Researcher: The surface this binder covers is a stretch of beta sheet rich in aromatic side chains, with a charged helix at one end and loops at the other. It belongs to a fungal Cupin 2 conserved barrel domain-containing protein.

The target sequence is: MARREKEEEVRSWGFSHVFTWADGPNAYYSPHTHNGLTTHLILKGQLTIMYPGDDAPEKETFGVGSRIDVDAGRVHEVWIGDGGCTYVIGEK

The starting minibinder, 90 residues long, is: SREVYEALLAALEQKVRETRAENESERKLLARDLESLAVRTLEELGLSPREFDDIVEDVFRRKSERIAAQPEVTDEHAREIVEEIARGLQ

Backbone model:
């Protein structure tokens, strides 16, 4: 797995704290926020995200190679695909 | 080392005590926050990611579902995590 190379890539984007996270199949994250800008680089599987605070919220599904940025304080809800999802997290 | 163990334990136990995680989703998020905090603590102690990233990722990958499935995340969970990380760094 090219995890270290992808972690270095996320660091190159300006994120000082970087780690890799893996969710099992169909994991669910209820609406939540983070204190700072976070990024997510998908390494394996699929992740679906929705922003319930938006006027017309819609689910969007992302796969391998996608970068997902979540602004500080933005409420988001997440569904992990049937095959799980592994992604690099970058935090400011 | 003993300094690494003590720093990790202090940080992770504090995070557990200050976080109310009332359902499986929130407990999973807490486990993710604990990994983030472990990484930050090790970097502050001067370790490079090459020294610890495989160890930390492996420990949390194995522990996160068990922690999320429990009715409560406890100091014992934090201690178990820290012991495994410290052991892996030896």
């Amino acid at each position: 797995m090219a995890r270290r190379e992808k972690e270095e890539e996320v660091r190159s984007w300006g994120f000082s704290h970087v780690f890799t996270w893996a969710d099992g199949p169909n994991a669910y994250y209820s609406p939540h926020t983070h204190n700072g800008l976070t990024t997510h680089l998908i390494l394996k599987g699929q992740l679906t995200i929705m922003y319930p605070g938006d006027d017309a919220p819609e689910k969007e599904t992302f796969g391998v190679g996608s970068r997902i940025d979540v602004d500080a304080g933005r409420v988001h809800e997440v569904w992990i695909g049937d095959g799980g999802c592994t992604y690099v997290i970058g935090e400011k | 080392s003993r300094e690494v163990y003590e720093a990790l334990l202090a940080a992770l136990e504090q995070k557990v005590r200050e976080t109310r995680a009332e359902n499986e989703s929130e407990r999973k998020l807490l486990a993710r926050d604990l990994e983030s905090l472990a990484v930050r603590t090790l970097e502050e102690l001067g370790l490079s990611p090459r020294e610890f990233d495989d160890i930390v990722e492996d420990v949390f990958r194995r522990k996160s579902e068990r922690i999320a499935a429990q009715p409560e995340v406890t100091d014992e969970h934090a201690r178990e995590i820290v012991e495994e990380i410290a052991r892996g760094l030896q």

How do they fit together?

Modeller: All structures and outcomes here are computed, not measured. The binder's second helix lies across the target's F19, W21 and Y29, with binder R40 and E43 forming salt bridges to target E91 and R11. The third helix also covers W21, and presents D53, D54 and E57 to the target's R3 and R4 patch. Mutations are always in the binder.

Researcher: If R32A and E65Y were made, would binding suffer?

Modeller: Yes, predicted binding suffers badly. Binder R32 rests against target F19, W21 and I89 and hydrogen-bonds to H34 and Y87, while binder E65 only grazes target G24. The variant has no reliable placement. Alanine may leave the aromatic surface too bare, but the tyrosine could contribute too.

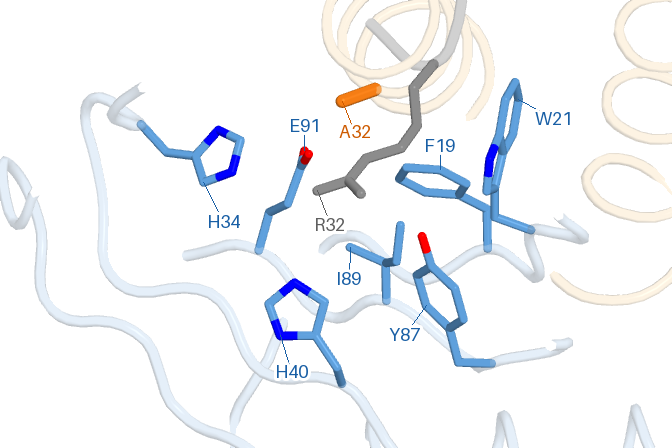
R32A on the earlier pose near target F19, W21 and I89, with the old side chain gray, the new one orange and target residues blue. In every panel, a dashed line is a polar contact in that particular model; the text follows the consensus of the predictions, so the two can differ.

Researcher: Is the variant with L29S and P49G a stronger binder than the start, or a weaker one?

Modeller: A weaker one, in the prediction. Binder L29 sits against target Y29 and H32, and binder P49 against target R11. The binder now docks differently, and neither replacement keeps a steady contact. Trimming nonpolar side chains at both ends of the interface plausibly loosens it.

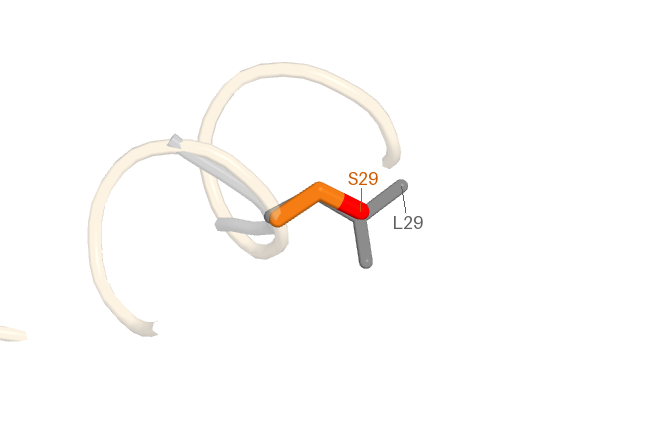
L29S, with the earlier binder laid onto the variant's pose.

Researcher: Does L29F with A31P sacrifice binding strength?

Modeller: Yes, a great deal of predicted strength. Binder L29 fits against target Y29 and H32, and binder A31 brushes target W21, but the variant cannot be placed with confidence. Proline lacks the backbone hydrogen-bond donor that a helix uses, so it may distort the second helix, and phenylalanine may fit poorly.

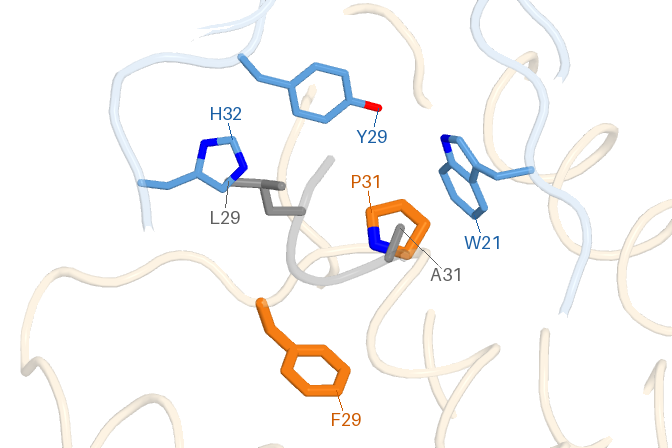
L29F and A31P on the earlier pose, with target W21, Y29 and H32.

Researcher: Should I expect P49L and D54W to leave binding intact, or change it?

Modeller: Expect a large change for the worse. Binder P49 touches target R11, and binder D54 forms salt bridges with target R3 and R4. No dependable pose emerges afterward. Tryptophan cannot replace that charge pairing, though its effect is not separated from the leucine's.

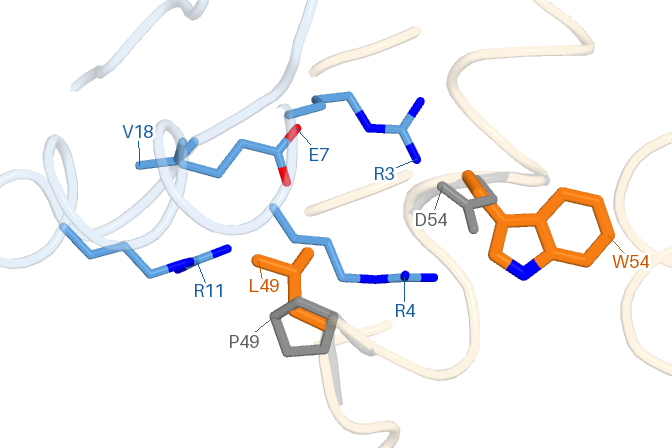
D54W and P49L on the earlier pose, with target R3, R4 and R11.

Researcher: Would V39M with D54T raise or lower binding relative to the start?

Modeller: Lower it sharply, by prediction, leaving the pose unresolved. Binder V39 only skims target V18 and F19, so a longer methionine might crowd the sheet. Threonine also removes the negative charge that binder D54 offers to target R3 and R4.

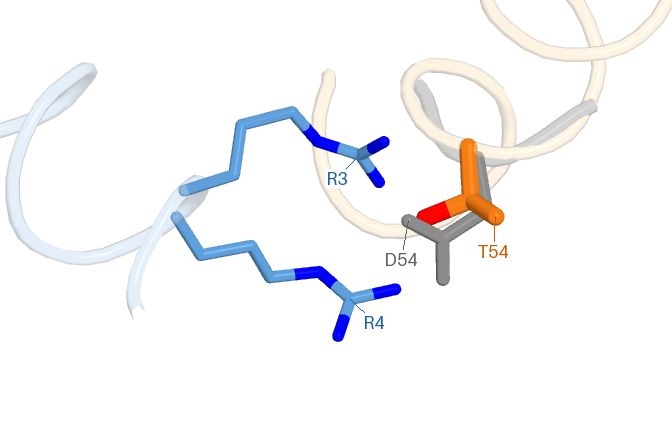
D54T on the earlier pose, with target R3 and R4.

Researcher: Would binding suffer with D53T and S64E?

Modeller: Yes, computed binding falls steeply, with no trustworthy pose. Binder D53 pairs with target R3 and R4, despite lying near the like charge of E7, and binder S64 lies against target W21. Losing salt bridges and putting a carboxylate beside an aromatic ring could each be costly.

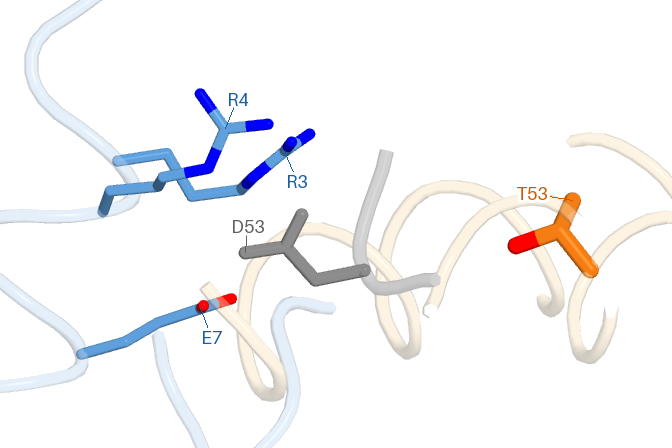
D53T on the earlier pose, with target R3, R4 and E7.

Researcher: Which describes K28R with D53E: a stronger binder or a weaker one?

Modeller: A much weaker one, as modelled. Binder K28 leans on target Y29, and binder D53 bridges to target R3 and R4. Both mutations keep their charge, yet the variant has no clear placement. The contacts do not explain this result.

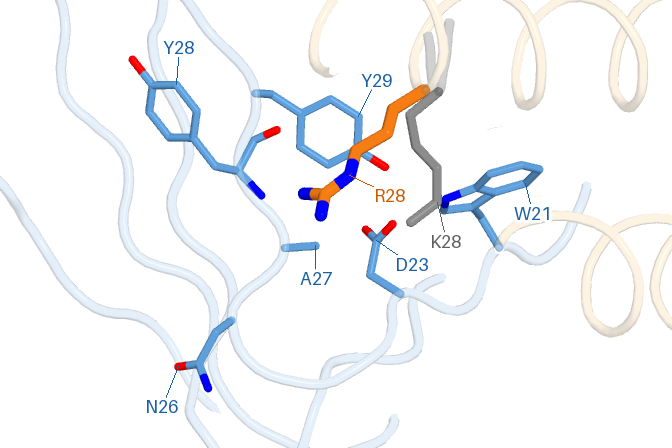
K28R on the earlier pose, with target A27, Y28 and Y29.

Researcher: Do K28Q and R40S sacrifice strength?

Modeller: Yes, the predicted loss is large, and the pose is uncertain. Besides altering the side chain against target Y29, this trial removes binder R40, which lies on target H17 and forms a salt bridge with E91. Serine has neither the reach nor the charge for that, which may account for part of the loss.

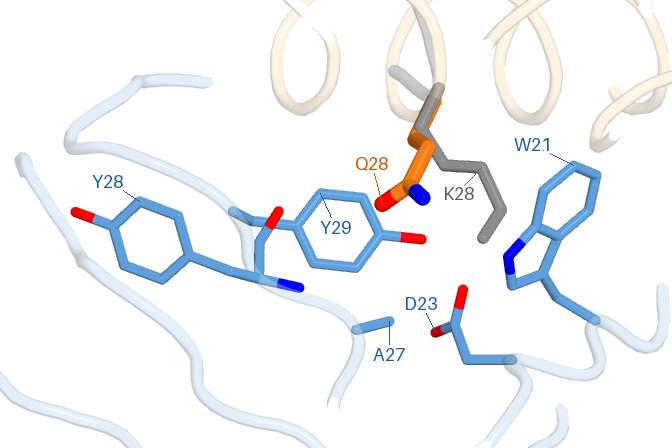
K28Q on the earlier pose, with target A27, Y28 and Y29.

Researcher: Would L29I with D53E leave binding intact, or change it?

Modeller: Change it, much for the worse in the prediction. Isoleucine branches closer to the backbone than the leucine against target Y29 and H32, and glutamate lengthens the acid facing target R3 and R4. Either could disturb the fit, but without a reliable pose the cause stays open.

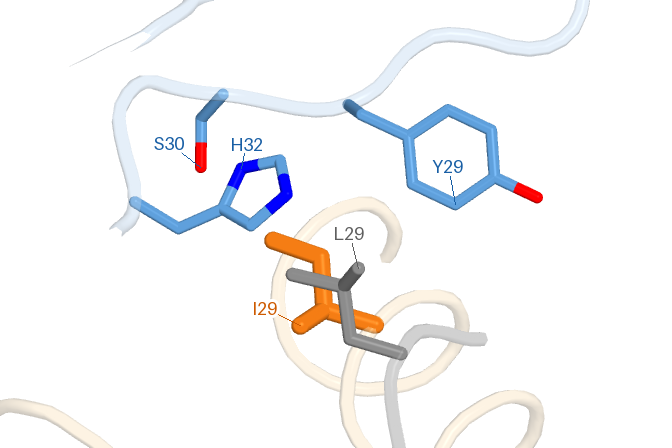
L29I with target Y29, S30 and H32.

Researcher: Would V39Q and P49G be expected to raise or lower binding?

Modeller: Lower it greatly, the prediction says. The binder adopts another pose, where neither position steadily touches the target, so their contacts with target V18, F19 and R11 are gone. A polar glutamine may suit that greasy patch poorly, and glycine may loosen the start of the third helix.

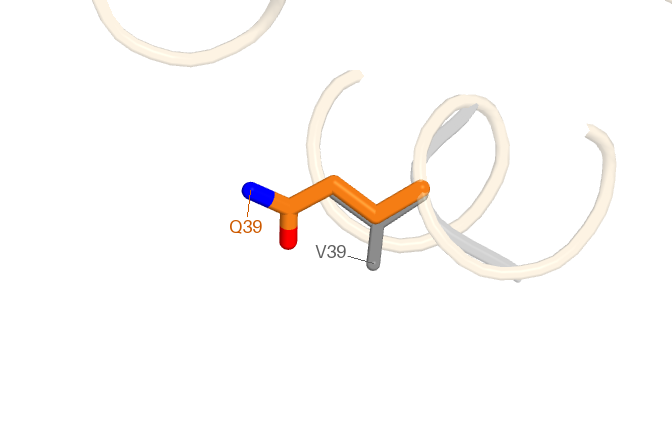
V39Q, with the earlier binder laid onto the variant's pose.

Researcher: If R50P and D53R were made, would binding suffer?

Modeller: Yes, modelled binding suffers heavily. Proline removes the positive charge of binder R50 near target R4, but D53R turns a partner of target R3 and R4 into another positive charge. The pose changes, and neither new residue holds a contact. Repulsion is a plausible cause, as is backbone strain from proline.

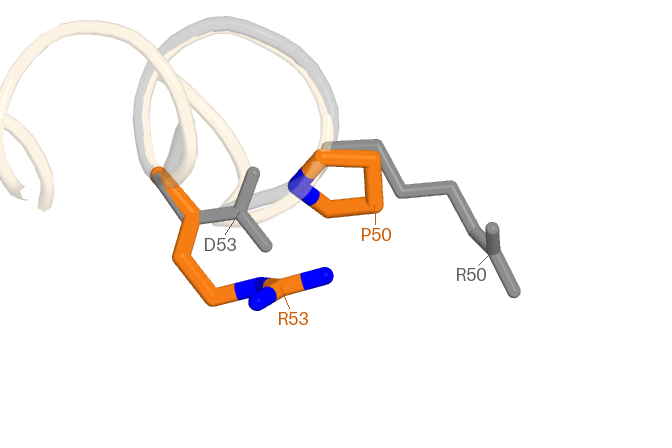
D53R and R50P, with the earlier binder laid onto the variant's pose.

Researcher: Is the variant with A31I and S64M stronger or weaker?

Modeller: Far weaker, as computed. Binder A31 and S64 are small residues flanking target W21, the first only just reaching it. Enlarging both may leave too little room for the ring, though the new pose is too uncertain to show this.

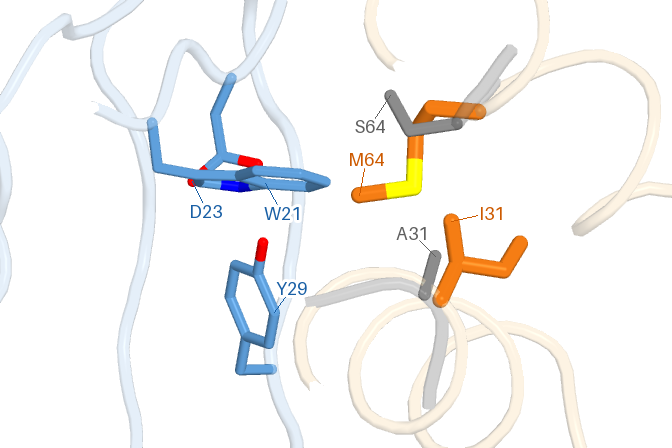
S64M and A31I with target W21, D23 and Y29.

Researcher: Does E57F alone sacrifice strength?

Modeller: Yes, predicted strength drops severely. Binder E57 lies along target R3 and T20 and forms a salt bridge with R3. With phenylalanine, no convincing pose appears. In this design, a wholly nonpolar ring seems a poor match for those polar neighbours.

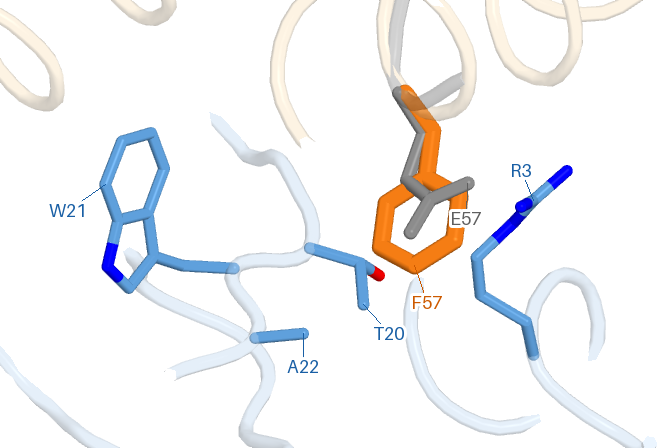
E57F on the earlier pose, with target R3 and T20.

Researcher: Should I expect E43L with R50K to leave binding intact?

Modeller: No, expect it to become much worse, with no settled pose. Binder E43 has a salt bridge to target R11 and a hydrogen bond to H17, and leucine can make neither, which may explain the drop. Lysine meanwhile keeps a positive charge at the position near target R4. The start remains the best design so far.

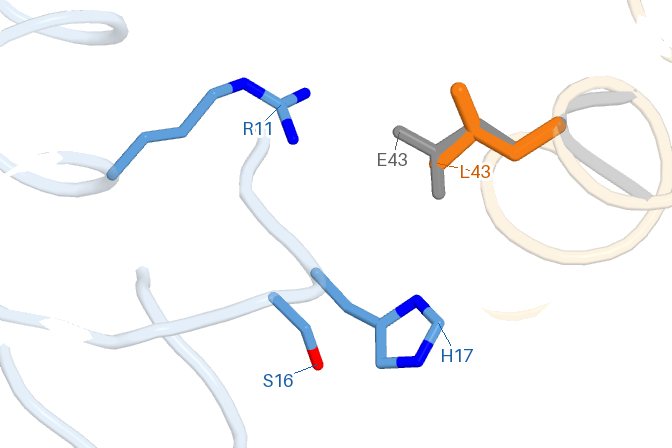
E43L on the earlier pose, with target R11, S16 and H17.

Researcher: Would E35Y with D53E raise or lower binding?

Modeller: Neither; predicted binding is about the same, and the pair is not kept. Binder Y35 covers target F19 and W21 as glutamate does, and binder E53 retains the bridges to target R3 and R4. Elsewhere, gains and losses may cancel: binder S25 picks up target Y28, for example, while binder E43 loses its hydrogen bond to target H17. D53E is therefore tolerable in some company.

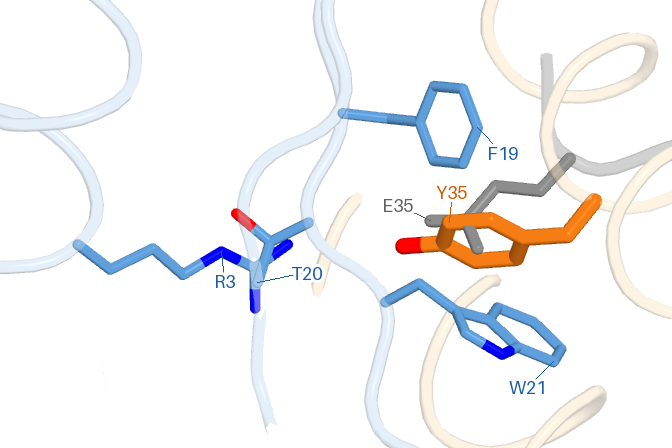
E35Y with target F19, T20 and W21.

Researcher: Do E35Q and R50D make a stronger binder or a weaker one?

Modeller: A much stronger one, by prediction, and it becomes the best design so far. Binder Q35 stays against target F19 and W21 and adds a hydrogen bond to the T20 backbone. Its amide can donate a hydrogen bond, which a carboxylate cannot. Binder D50 only grazes target R4, but the like-charge pairing is gone. Either change could carry the gain.

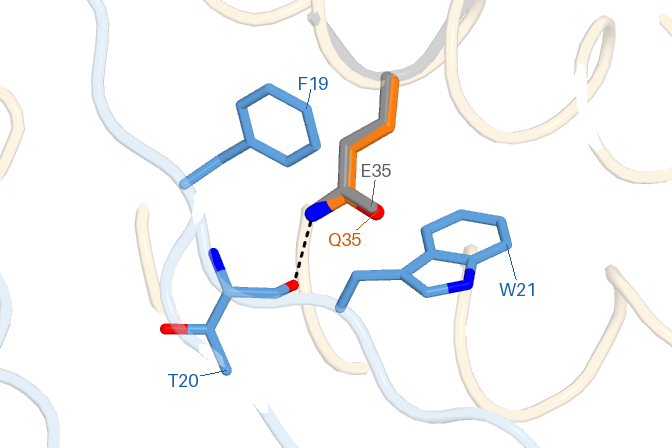
E35Q with target F19, T20 and W21.

Researcher: Does adding K28R to that design sacrifice strength?

Modeller: No, predicted strength improves, and the mutation is kept. Arginine lies against target A27 and Y29, as lysine does in this design. Binder S25 gains a hydrogen bond to the backbone of target Y28, while binder R32 loses one to target H34. The flat guanidinium group may suit the tyrosine ring better. The earlier loss with K28R could reflect its partner, D53E, or the different background.

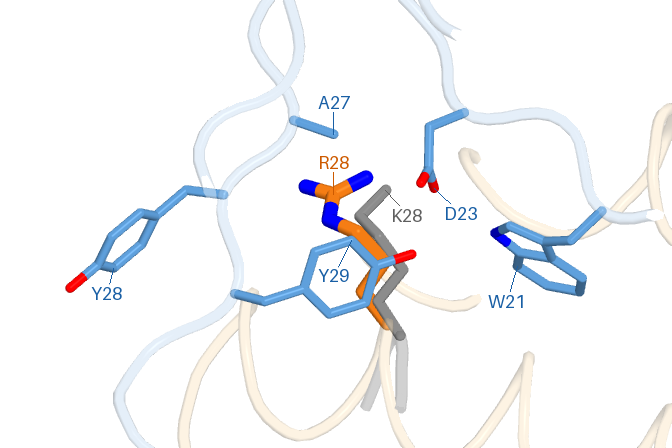
K28R with target A27, Y28 and Y29.

Researcher: Should I expect R32V and E57Y to leave binding intact, or change it?

Modeller: Expect a change for the better, and both are carried forward. Binder V32 keeps contact with target F19 and W21 while giving up I89 and the hydrogen bond to Y87. Binder E57 touches only target R3 in the preceding design, whereas Y57 reaches T20 as well. Valine may cover the rings better than alanine, and tyrosine's hydroxyl may suit this polar spot where phenylalanine does not. Neither mutation is isolated, however, and the background differs from those trials.

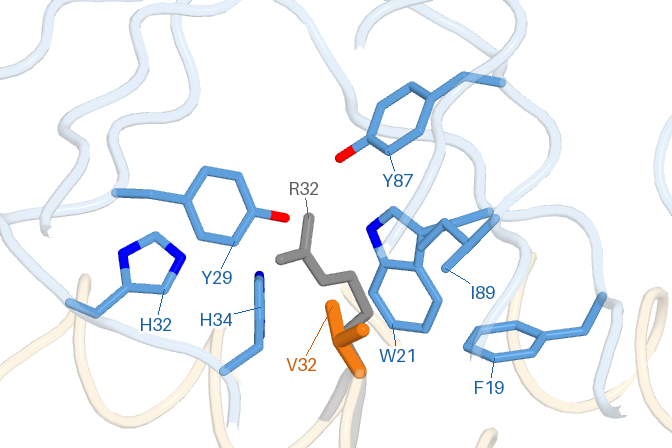
R32V with target F19, W21, Y87 and I89.

Researcher: Relative to the best design so far, would A31T and D50F raise or lower binding?

Modeller: Neither; computed binding is about unchanged, so they are not kept. Binder T31 rests on target W21 just as alanine does. Binder D50 has no steady contact here, while F50 hydrogen-bonds to target R4 through its own backbone. This suggests that position 50 need not be acidic.

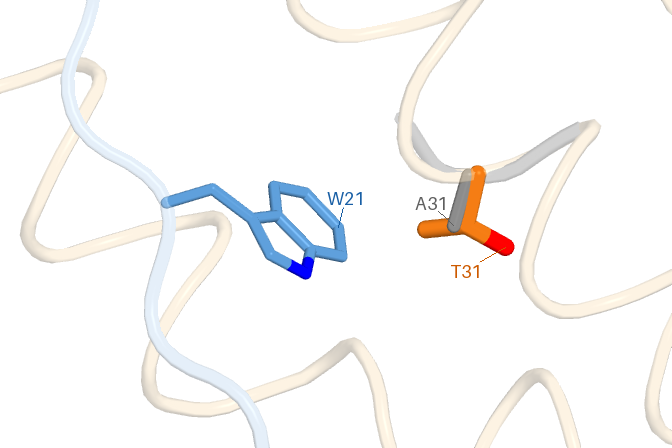
A31T with target W21.

Researcher: Which design ranks best overall?

Modeller: The one carrying K28R, R32V, E35Q, R50D and E57Y. It is predicted to bind far better than the start, with a confidently modelled interface.

Its sequence is: SREVYEALLAALEQKVRETRAENESERRLLAVDLQSLAVRTLEELGLSPDEFDDIVYDVFRRKSERIAAQPEVTDEHAREIVEEIARGLQ

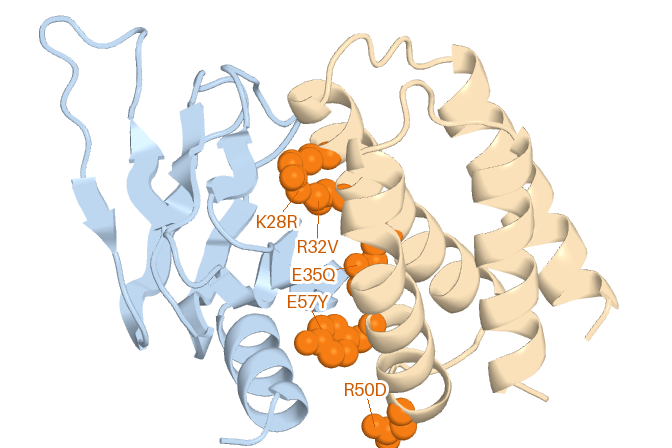
The whole final complex, with the target pale blue, the binder pale orange and side chains that differ from the start as orange spheres.

Researcher: What does this target want from a binder?

Modeller: The predictions favor close cover of target F19 and W21. The binder supplies it with compact nonpolar V32 and V39, aromatic F60, small residues at 31 and 64, and Q35, whose amide also reaches the target's T20 backbone. Around target Y29, they favor binder R28 and L29, with S25 hydrogen-bonding to target Y28 and S30.

Toward the charged end, they favor acids at binder 53 and 54 facing target R3, with binder Y57 alongside and P49 against target R11. Long polar side chains at binder 40 and 43 reach target H17, and the arginine at 40 pairs with target E91.

The cautions come mostly from paired mutations, so they are tentative. The predictions disfavor positive charge facing target R3 and R4, proline within the second helix, and added bulk on both sides of target W21. They also argue against cutting binder 29, 32, 40 or 49 down to very small residues, and against purely nonpolar side chains at 43 or 57.